Side-chain swaps in a minibinder against a Limnohabitans LprI-domain protein

The binder covers a long, mostly helical surface of the lysozyme inhibitor LprI N-terminal domain-containing protein from Limnohabitans. At one end, a tryptophan and several aliphatic side chains form a hydrophobic patch. The middle is rich in arginine and lysine, and the far end mixes leucines with a histidine and other polar residues.

Target sequence: MKTLASVLACLSIAAGAWAQAVDDVPAEIRQQRDALAQERSRINQSHELQATACWQKFAVNDCLAAVRKSKRAQLDPIHQKELAINAQERAWRTRQRDERLQNKASEPGARSEQ

Starting binder, 74 residues: ELIEELKKLNREQYKLLDELDDIDRQEEENESESSSEENRRDRRENARKRRRIRKKLNKIRRKIKKVARLLILA

Co-folded model of the target and the binder:
């Protein structure tokens, strides 16, 4: 049975999101970054458990090598998506800077008078 | 005991190899930065870290071979 406490916990998470000083970044970029970070954490935790399980196997070194290979295979696409999100954020910040400079140049009181 | 030492060495090797993978990802992220001086400093620091890790891996690989030979002889 879902309780009102679950709703309150969601509100607390939203308040925590406001504490970040980079909240001017578009919500789509923030949400994608958060989703990738959660997936990366899940992959790390899963493979840590798999590596621990290797301790009980006869061929421990083959088991651990397979876990590492699997971890790399799963993390590589996540990493590439994180790099792409970083590039998207940089492009967005450049557009914001250019827009501010263009707006400042078009304002009568913004220019220095000779 | 040799079996326990072999398991410990394999776990240590796994951790060091995983650390090399982390350094590769961190370096790729750093190379997307625009500052060439920061990137050059980071590359030098990462090269030192990689050399230290590979040296440890060479020692561990030799120990693993030694322990494995002793287990076969027993």
């Amino acid at each position: 049975m879902k309780t009102l406490a679950s709703v309150l916990a969601c509100l607390s998470i939203a308040a925590g999101a406001w504490a970040q000083a980079v909240d001017d970044v578009p919500a789509e970029i923030r949400q994608q970054r958060d989703a990738l970070a959660q997936e990366r954490s899940r992959i790390n935790q899963s493979h840590e458990l798999q590596a621990t399980a290797c301790w009980q196997k006869f061929a421990v070194n083959d088991c651990l090598a397979a876990v590492r290979k699997s971890k790399r295979a799963q993390l590589d696409p996540i990493h590439q998506k994180e790099l792409a999100i970083n590039a998207q954020e940089r492009a967005w910040r450049t557009r914001q800077r250019d827009e501010r400079l263009q707006n400042k140049a078009s304002e009568p009181g913004a220019r220095s008078e000779q | 005991e040799l079996i326990e030492e072999l398991k410990k060495l394999n776990r240590e090797q796994y951790k060091l190899l995983d650390e090399l993978d982390d350094i590769d990802r961190q370096e790729e992220e750093n190379e997307s930065e625009s500052s060439s001086e920061e990137n050059r400093r980071d590359r030098r620091e990462n090269a030192r870290k990689r050399r230290r890790i590979r040296k440890k891996l060479n020692k561990i690989r030799r120990k693993i071979k030694k322990v494995a030979r002793l287990l076969i002889l027993a």

The binder lays its first helix along this surface. Its K7, K8, R11 and Y14 meet the patch around target W55 and L64. Its L17, D18 and D21 face the basic stretch of target R68, K71 and R72, and its R25, E28 and E29 reach the region of target H79 and L83. All structures and outcomes here come from computational prediction, and real binding may differ. Each round makes one or more swaps in the reference, meaning the best design so far, and is judged against it.

1. E28->H is predicted to impair binding severely. In the reference, this glutamate lies late in the first helix, hydrogen bonding to target H79 and Q80 and resting against H79 and L83. With histidine there, the binder cannot be placed reliably on the target, so there are no new contacts to compare. A rigid ring may fit poorly where the flexible glutamate lay.

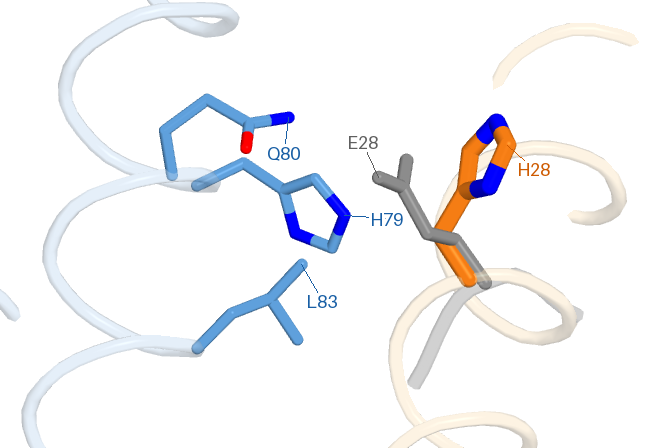
E28->H, with the variant laid onto the reference pose, showing the old side chain in gray, the new one in orange and target H79, Q80 and L83 in blue. Here and below, any dashes link polar atoms that lie close in one sampled model; the description keeps to bonds found in a majority of the models.

2. Y14->Q gives a much poorer predicted binder. The tyrosine, midway along the first helix, lies against target A51, L64, V67 and R68, where the hydrophobic patch meets the basic stretch. The glutamine variant has no dependable bound position. A smaller, polar side chain probably cannot replace the broad nonpolar face of the ring.

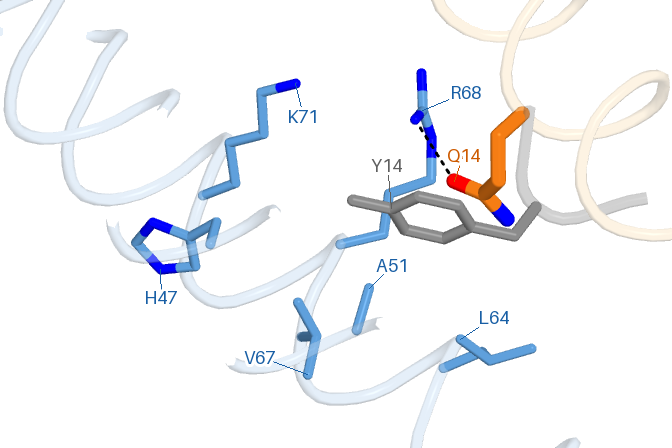
Y14->Q among target H47, A51, L64, V67, R68 and K71.

3. K7->Y + L17->A + E29->R is predicted to be harmful. Binder Y7 loses the lysine's contacts with target W55 and V60, and A17 only grazes target R68. Binder R29 forms a salt bridge with target E82 and a backbone hydrogen bond to N86, but also approaches the like-charged R40. Other polar contacts appear along the helix, while binder Y14 loses target V67. The lost packing may outweigh the polar gains, though no single swap can be blamed.

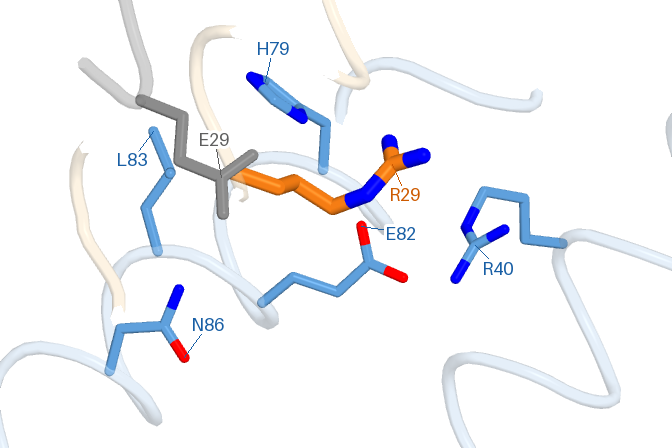
E29->R with target R40, H79, E82, L83 and N86.

4. E28->R is predicted to diminish binding sharply. The glutamate that hydrogen bonds to target H79 and Q80 becomes a longer, positive side chain, and the prediction again fails to settle on a bound arrangement. Taken with round 1, this suggests that the site takes poorly to added bulk, though charge may also matter.

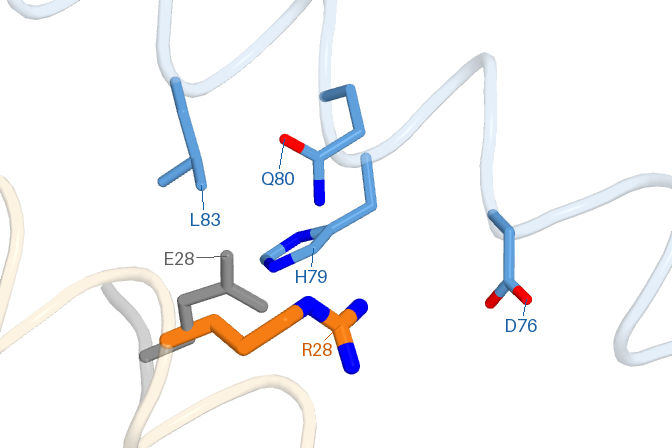
E28->R, with the variant laid onto the reference pose, near target D76, H79, Q80 and L83.

5. E29->T is predicted to improve binding. The glutamate lay against target L83, whereas threonine only brushes H79, L83 and N86, and binder D21 loses its salt bridge to target R72. These contacts do not explain the gain. One possibility is that an uncharged residue is easier to accommodate beside the target's nonpolar L83 and acidic E82. The T29 design becomes the reference.

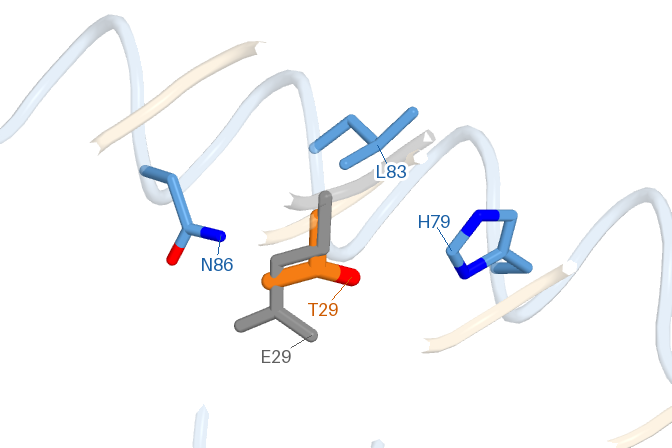
E29->T beside target H79, L83 and N86.

6. R11->F yields a better predicted binder. Arginine touched only target W55, while phenylalanine reaches A51 and L64 as well. A salt bridge also appears between binder K15 and target E48. The likely benefit is that an aromatic ring covers more of the hydrophobic patch without bringing a charge into it. F11 is carried forward with T29.

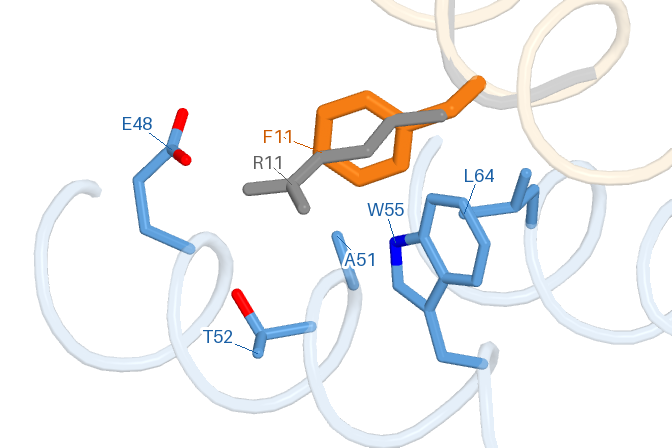
R11->F with target E48, A51, T52, W55 and L64.

7. E4->N + N10->V + F11->I is predicted to impair binding. Binder position 4 skims target W55 with either residue, and V10 adds target V60 to the existing contact with N61. Binder I11 keeps target W55 and L64 but loses A51, and the salt bridge from binder K15 to target E48 disappears. The shorter reach of isoleucine is a plausible cause, although this round does not isolate it.

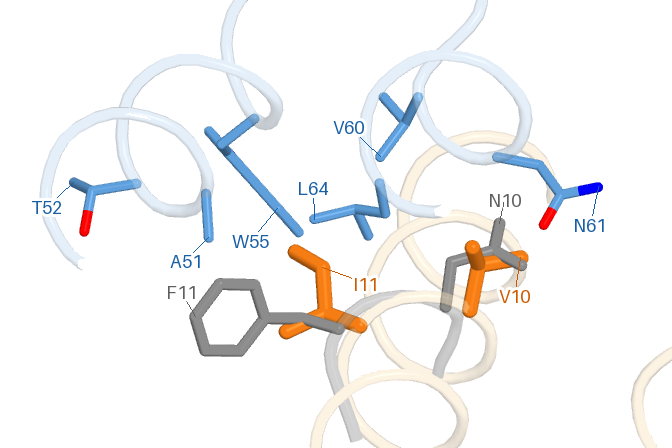
F11->I and N10->V with target A51, T52, W55, V60, N61 and L64.

8. E4->L + D21->E + R25->L is predicted to be very harmful. Some contacts look favorable: binder L4 settles against target W55, and E21 forms salt bridges with both R68 and R72 of the target, where aspartate paired with R68 alone. Binder L25, however, keeps target H79 and loses L75. That loss may contribute, but the swaps cannot be separated here. Added contacts do not guarantee a better prediction.

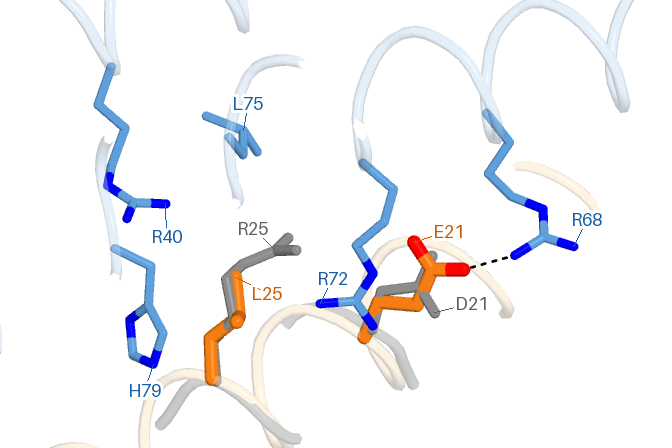
D21->E and R25->L with target R40, R68, R72, L75 and H79.

9. F11->N + Y14->H + D18->S makes a far poorer predicted binder. Binder N11 retains only target W55, H14 loses target A51, and S18 gives up the salt bridge to target K71. Binder K15 also parts from target E48. These swaps fall on successive turns of the helix, and the decline probably reflects the joint loss of hydrophobic cover and charge pairing.

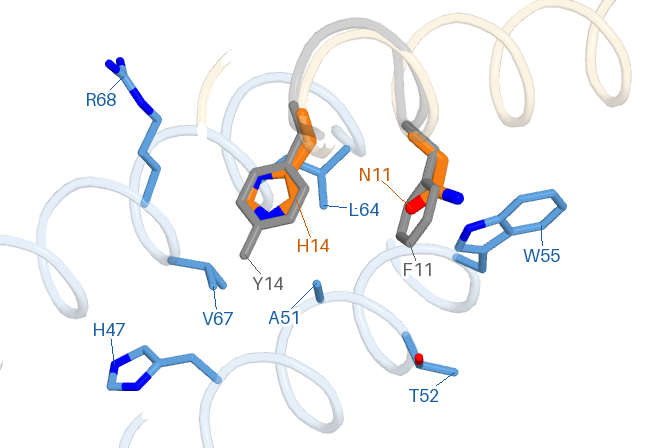
Y14->H and F11->N with target residues including A51, W55, L64, V67 and R68.

10. L71->I is predicted to be harmless, with no real gain. This position lies in the binder's second helix, and neither side chain makes a lasting contact with the target. A conservative swap away from the interface would be expected to matter little. The reference keeps L71.

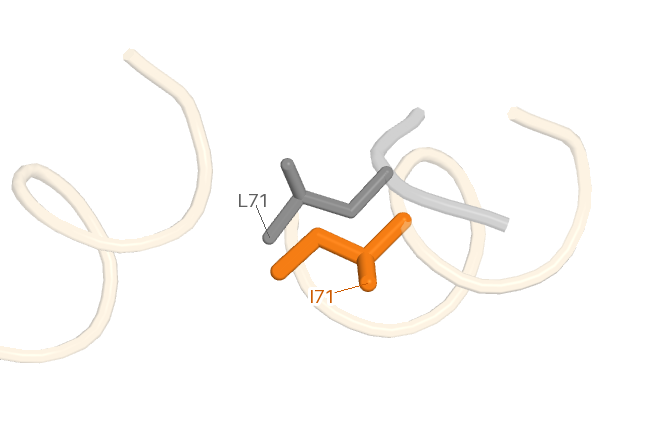
L71->I, with no target residue close enough to be drawn.

11. R25->I is predicted to diminish binding greatly. The binder's arginine lies across target L75 and H79, despite the nearby positive charge of target R40. Isoleucine removes that apparent repulsion but touches only H79, as leucine did in round 8. Arginine's long chain may supply reach that both branched residues lack, and its polar tip may also suit the site.

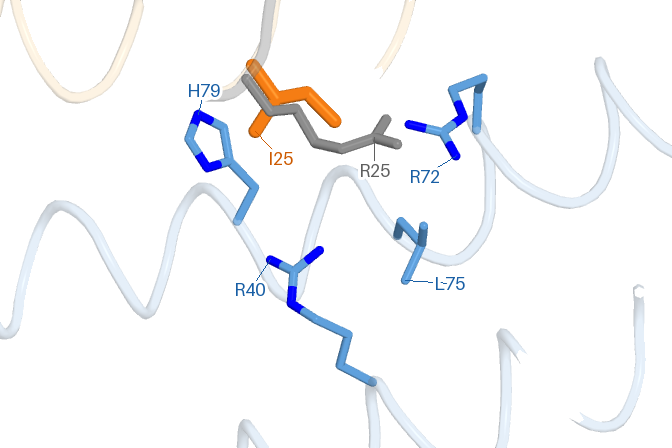
R25->I with target R40, R72, L75 and H79.

12. Y14->F + L17->Y + E28->H is predicted to be strongly harmful. Binder F14 keeps the tyrosine's packing partners, and Y17 still meets target R68. Binder H28 hydrogen bonds to target H79 but no longer nestles against H79 and L83. Nearby, binder T29 gains contact with target L83, while S32 loses a backbone hydrogen bond to target R90. Round 1 makes H28 the leading suspect, so little can be concluded about the other swaps.

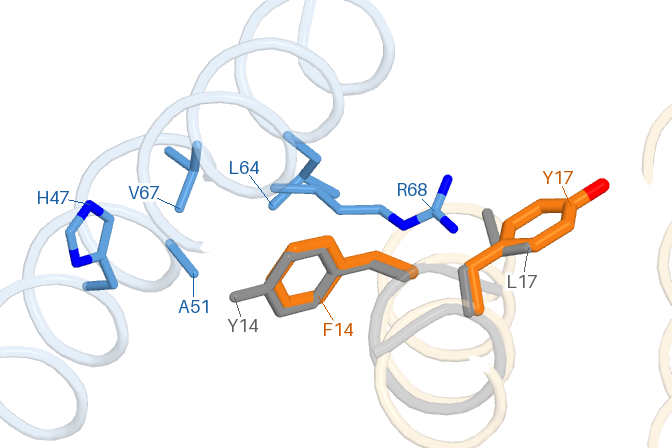
Y14->F and L17->Y with target H47, A51, L64, V67 and R68.

13. With D18->Y, the design is a much poorer predicted binder. Tyrosine still lies against target K71 but cannot form aspartate's salt bridge. Binder K15 loses its pairing with target E48, although binder E28 gains a hydrogen bond to target Q80. Since serine here also accompanied a large decline, the negative charge facing the basic stretch is probably what matters.

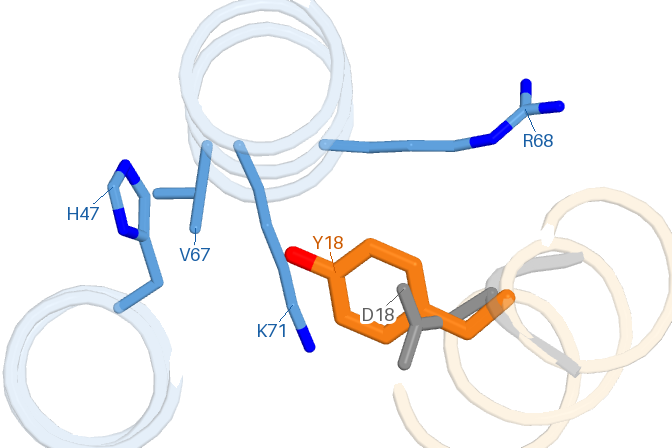
D18->Y with target H47, V67, R68 and K71.

14. Y14->I + D21->T + E28->H is predicted to impair binding severely. The swaps remove the ring that covers target L64 and V67, the acid that pairs with target R68, and the glutamate beside target H79. No trustworthy bound structure emerges. The result agrees with the single swaps at binder positions 14 and 28, and leaves the separate effect of T21 unknown.

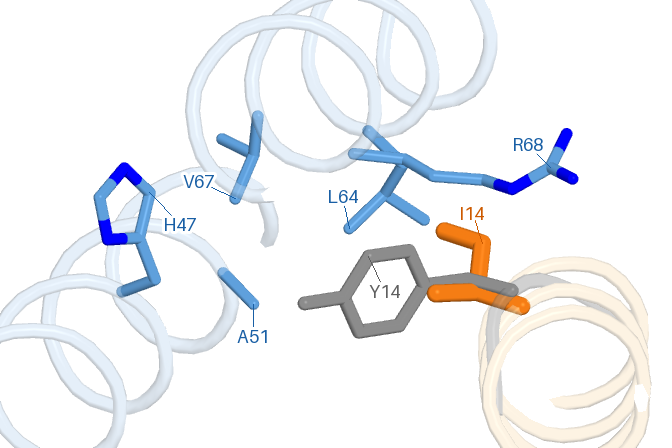
Y14->I, with the variant laid onto the reference pose, among target H47, A51, L64, V67 and R68.

15. K15->D + T29->L + D42->V is predicted to boost binding. Binder L29 sits against target H79, E82 and L83, where threonine made only glancing contact. Binder D15 gives up the salt bridge to target E48, and position 42, in the second helix, stays off the interface. Elsewhere, binder F11 extends to target C54 and V60, and S32 gains a hydrogen bond to target N86. Fuller packing by leucine is an attractive explanation, but the credit belongs to the combination. The K15 salt bridge appears dispensable, which makes its loss a weak explanation for earlier declines. All three swaps enter the reference.

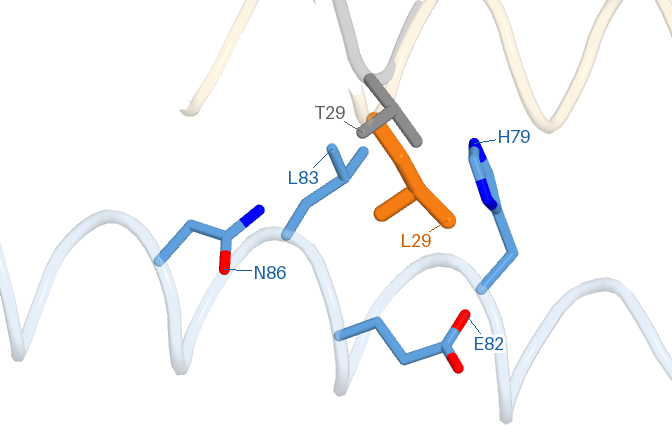
T29->L with target H79, E82, L83 and N86.

16. K8->E is predicted to be harmless, leaving binding about level. Both lysine and glutamate lean on target W55 from early in the binder's first helix. Tolerance of a charge reversal suggests that this contact relies on the aliphatic stem they share. The reference retains K8.

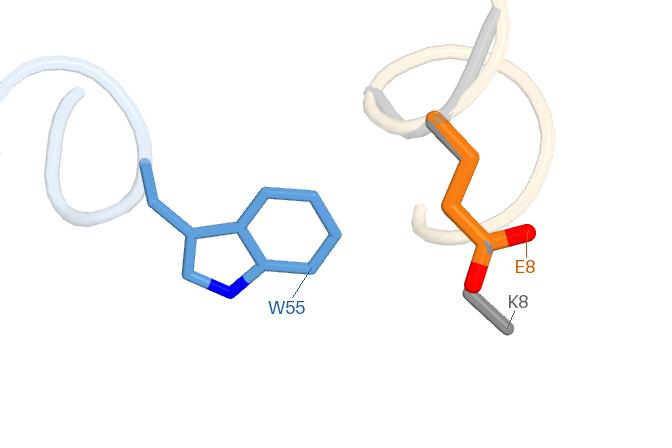
K8->E beside target W55.

17. N10->F + E19->K + E33->M gives neither a better nor a poorer predicted binder. Binder F10 adds contact with target V60, Q13 gains a hydrogen bond to target N61, and position 19 remains clear of the target. Binder M33 stays against target N86 and reaches E89, but loses the hydrogen bond to N86. Gains and losses may cancel, or these peripheral contacts may count for little. None of the swaps is kept.

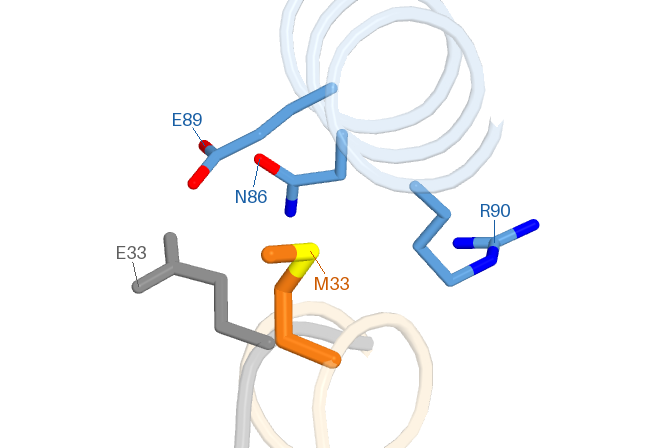
E33->M with target N86, E89 and R90.

18. E28->S is predicted to be harmless but no improvement. Serine keeps the hydrogen bond to target H79 while giving up the packing against H79 and L83, and binder R25 now lies near the like-charged target K71. In this reference, at least, position 28 does not need an acid. The trouble with histidine and arginine may therefore lie in their bulk or capacity for positive charge, although they were tried in earlier references. E28 stays.

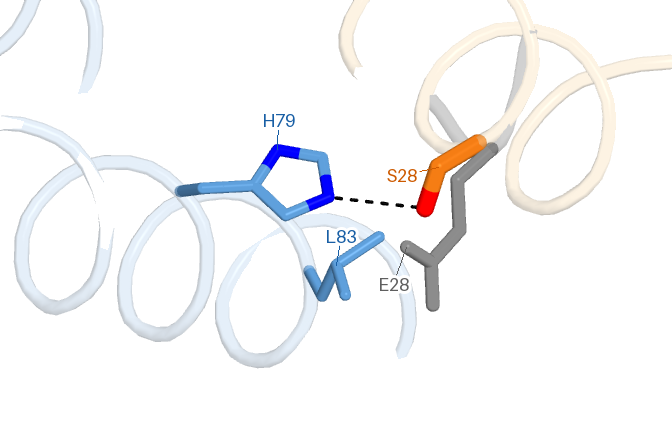
E28->S beside target H79 and L83.

19. S34->D leaves predicted binding essentially unchanged. The residue lies in the loop after the binder's first helix and has no stable target contact in either form. Its neighbor E33 loses its hydrogen bond and packing with target N86, suggesting, in line with round 17, that this hydrogen bond contributes little. The swap is not carried forward.

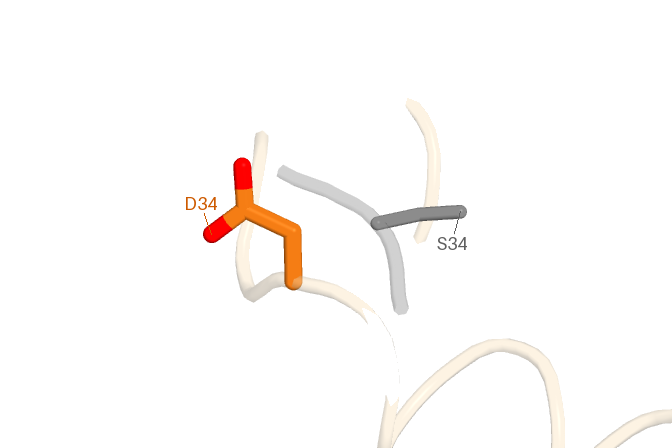
S34->D, with no target residue near enough to be drawn.

The best design overall is the one from round 15. It differs from the start by R11->F + K15->D + E29->L + D42->V and is a far better predicted binder, with a confidently modelled interface.

Final binder: ELIEELKKLNFEQYDLLDELDDIDRQEELNESESSSEENRRVRRENARKRRRIRKKLNKIRRKIKKVARLLILA

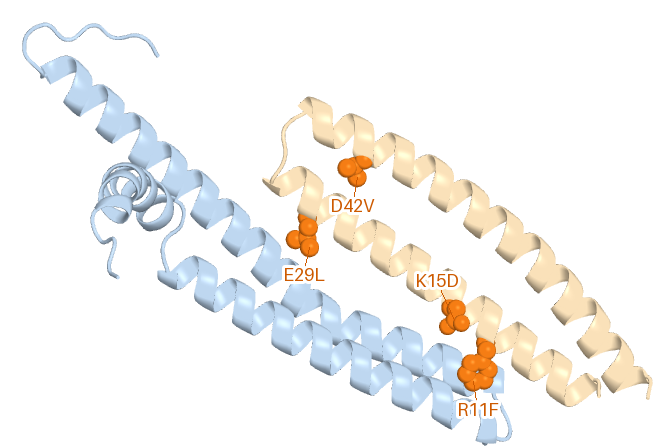
The whole final complex, with the target in pale blue, the binder in pale orange and the side chains that differ from the start as orange spheres.

Against this target, the predictions favor a long helix whose chemistry follows the surface beneath it. Over the hydrophobic patch of target A51, W55, V60, L64 and V67, they favor aromatic residues, with phenylalanine at binder position 11 and tyrosine at 14. Across the basic stretch, they favor aspartate at 18 to pair with target K71. Binder D21 pairs similarly with target R68, though it is never tested alone. Around target L75, H79 and L83, they favor a long arginine at binder position 25, glutamate or serine as a hydrogen-bonding partner at 28, and an uncharged residue at 29, leucine in the best design.

The swaps to avoid, on these predictions, are those that replace the rings at binder positions 11 and 14 with smaller or more polar groups, remove the acid at 18, put a branched aliphatic residue at 25, or bring histidine or arginine to 28. Binder positions at the rim of the interface or away from it, such as 8, 19, 33, 34 and 71, accept the swaps tried with little predicted effect.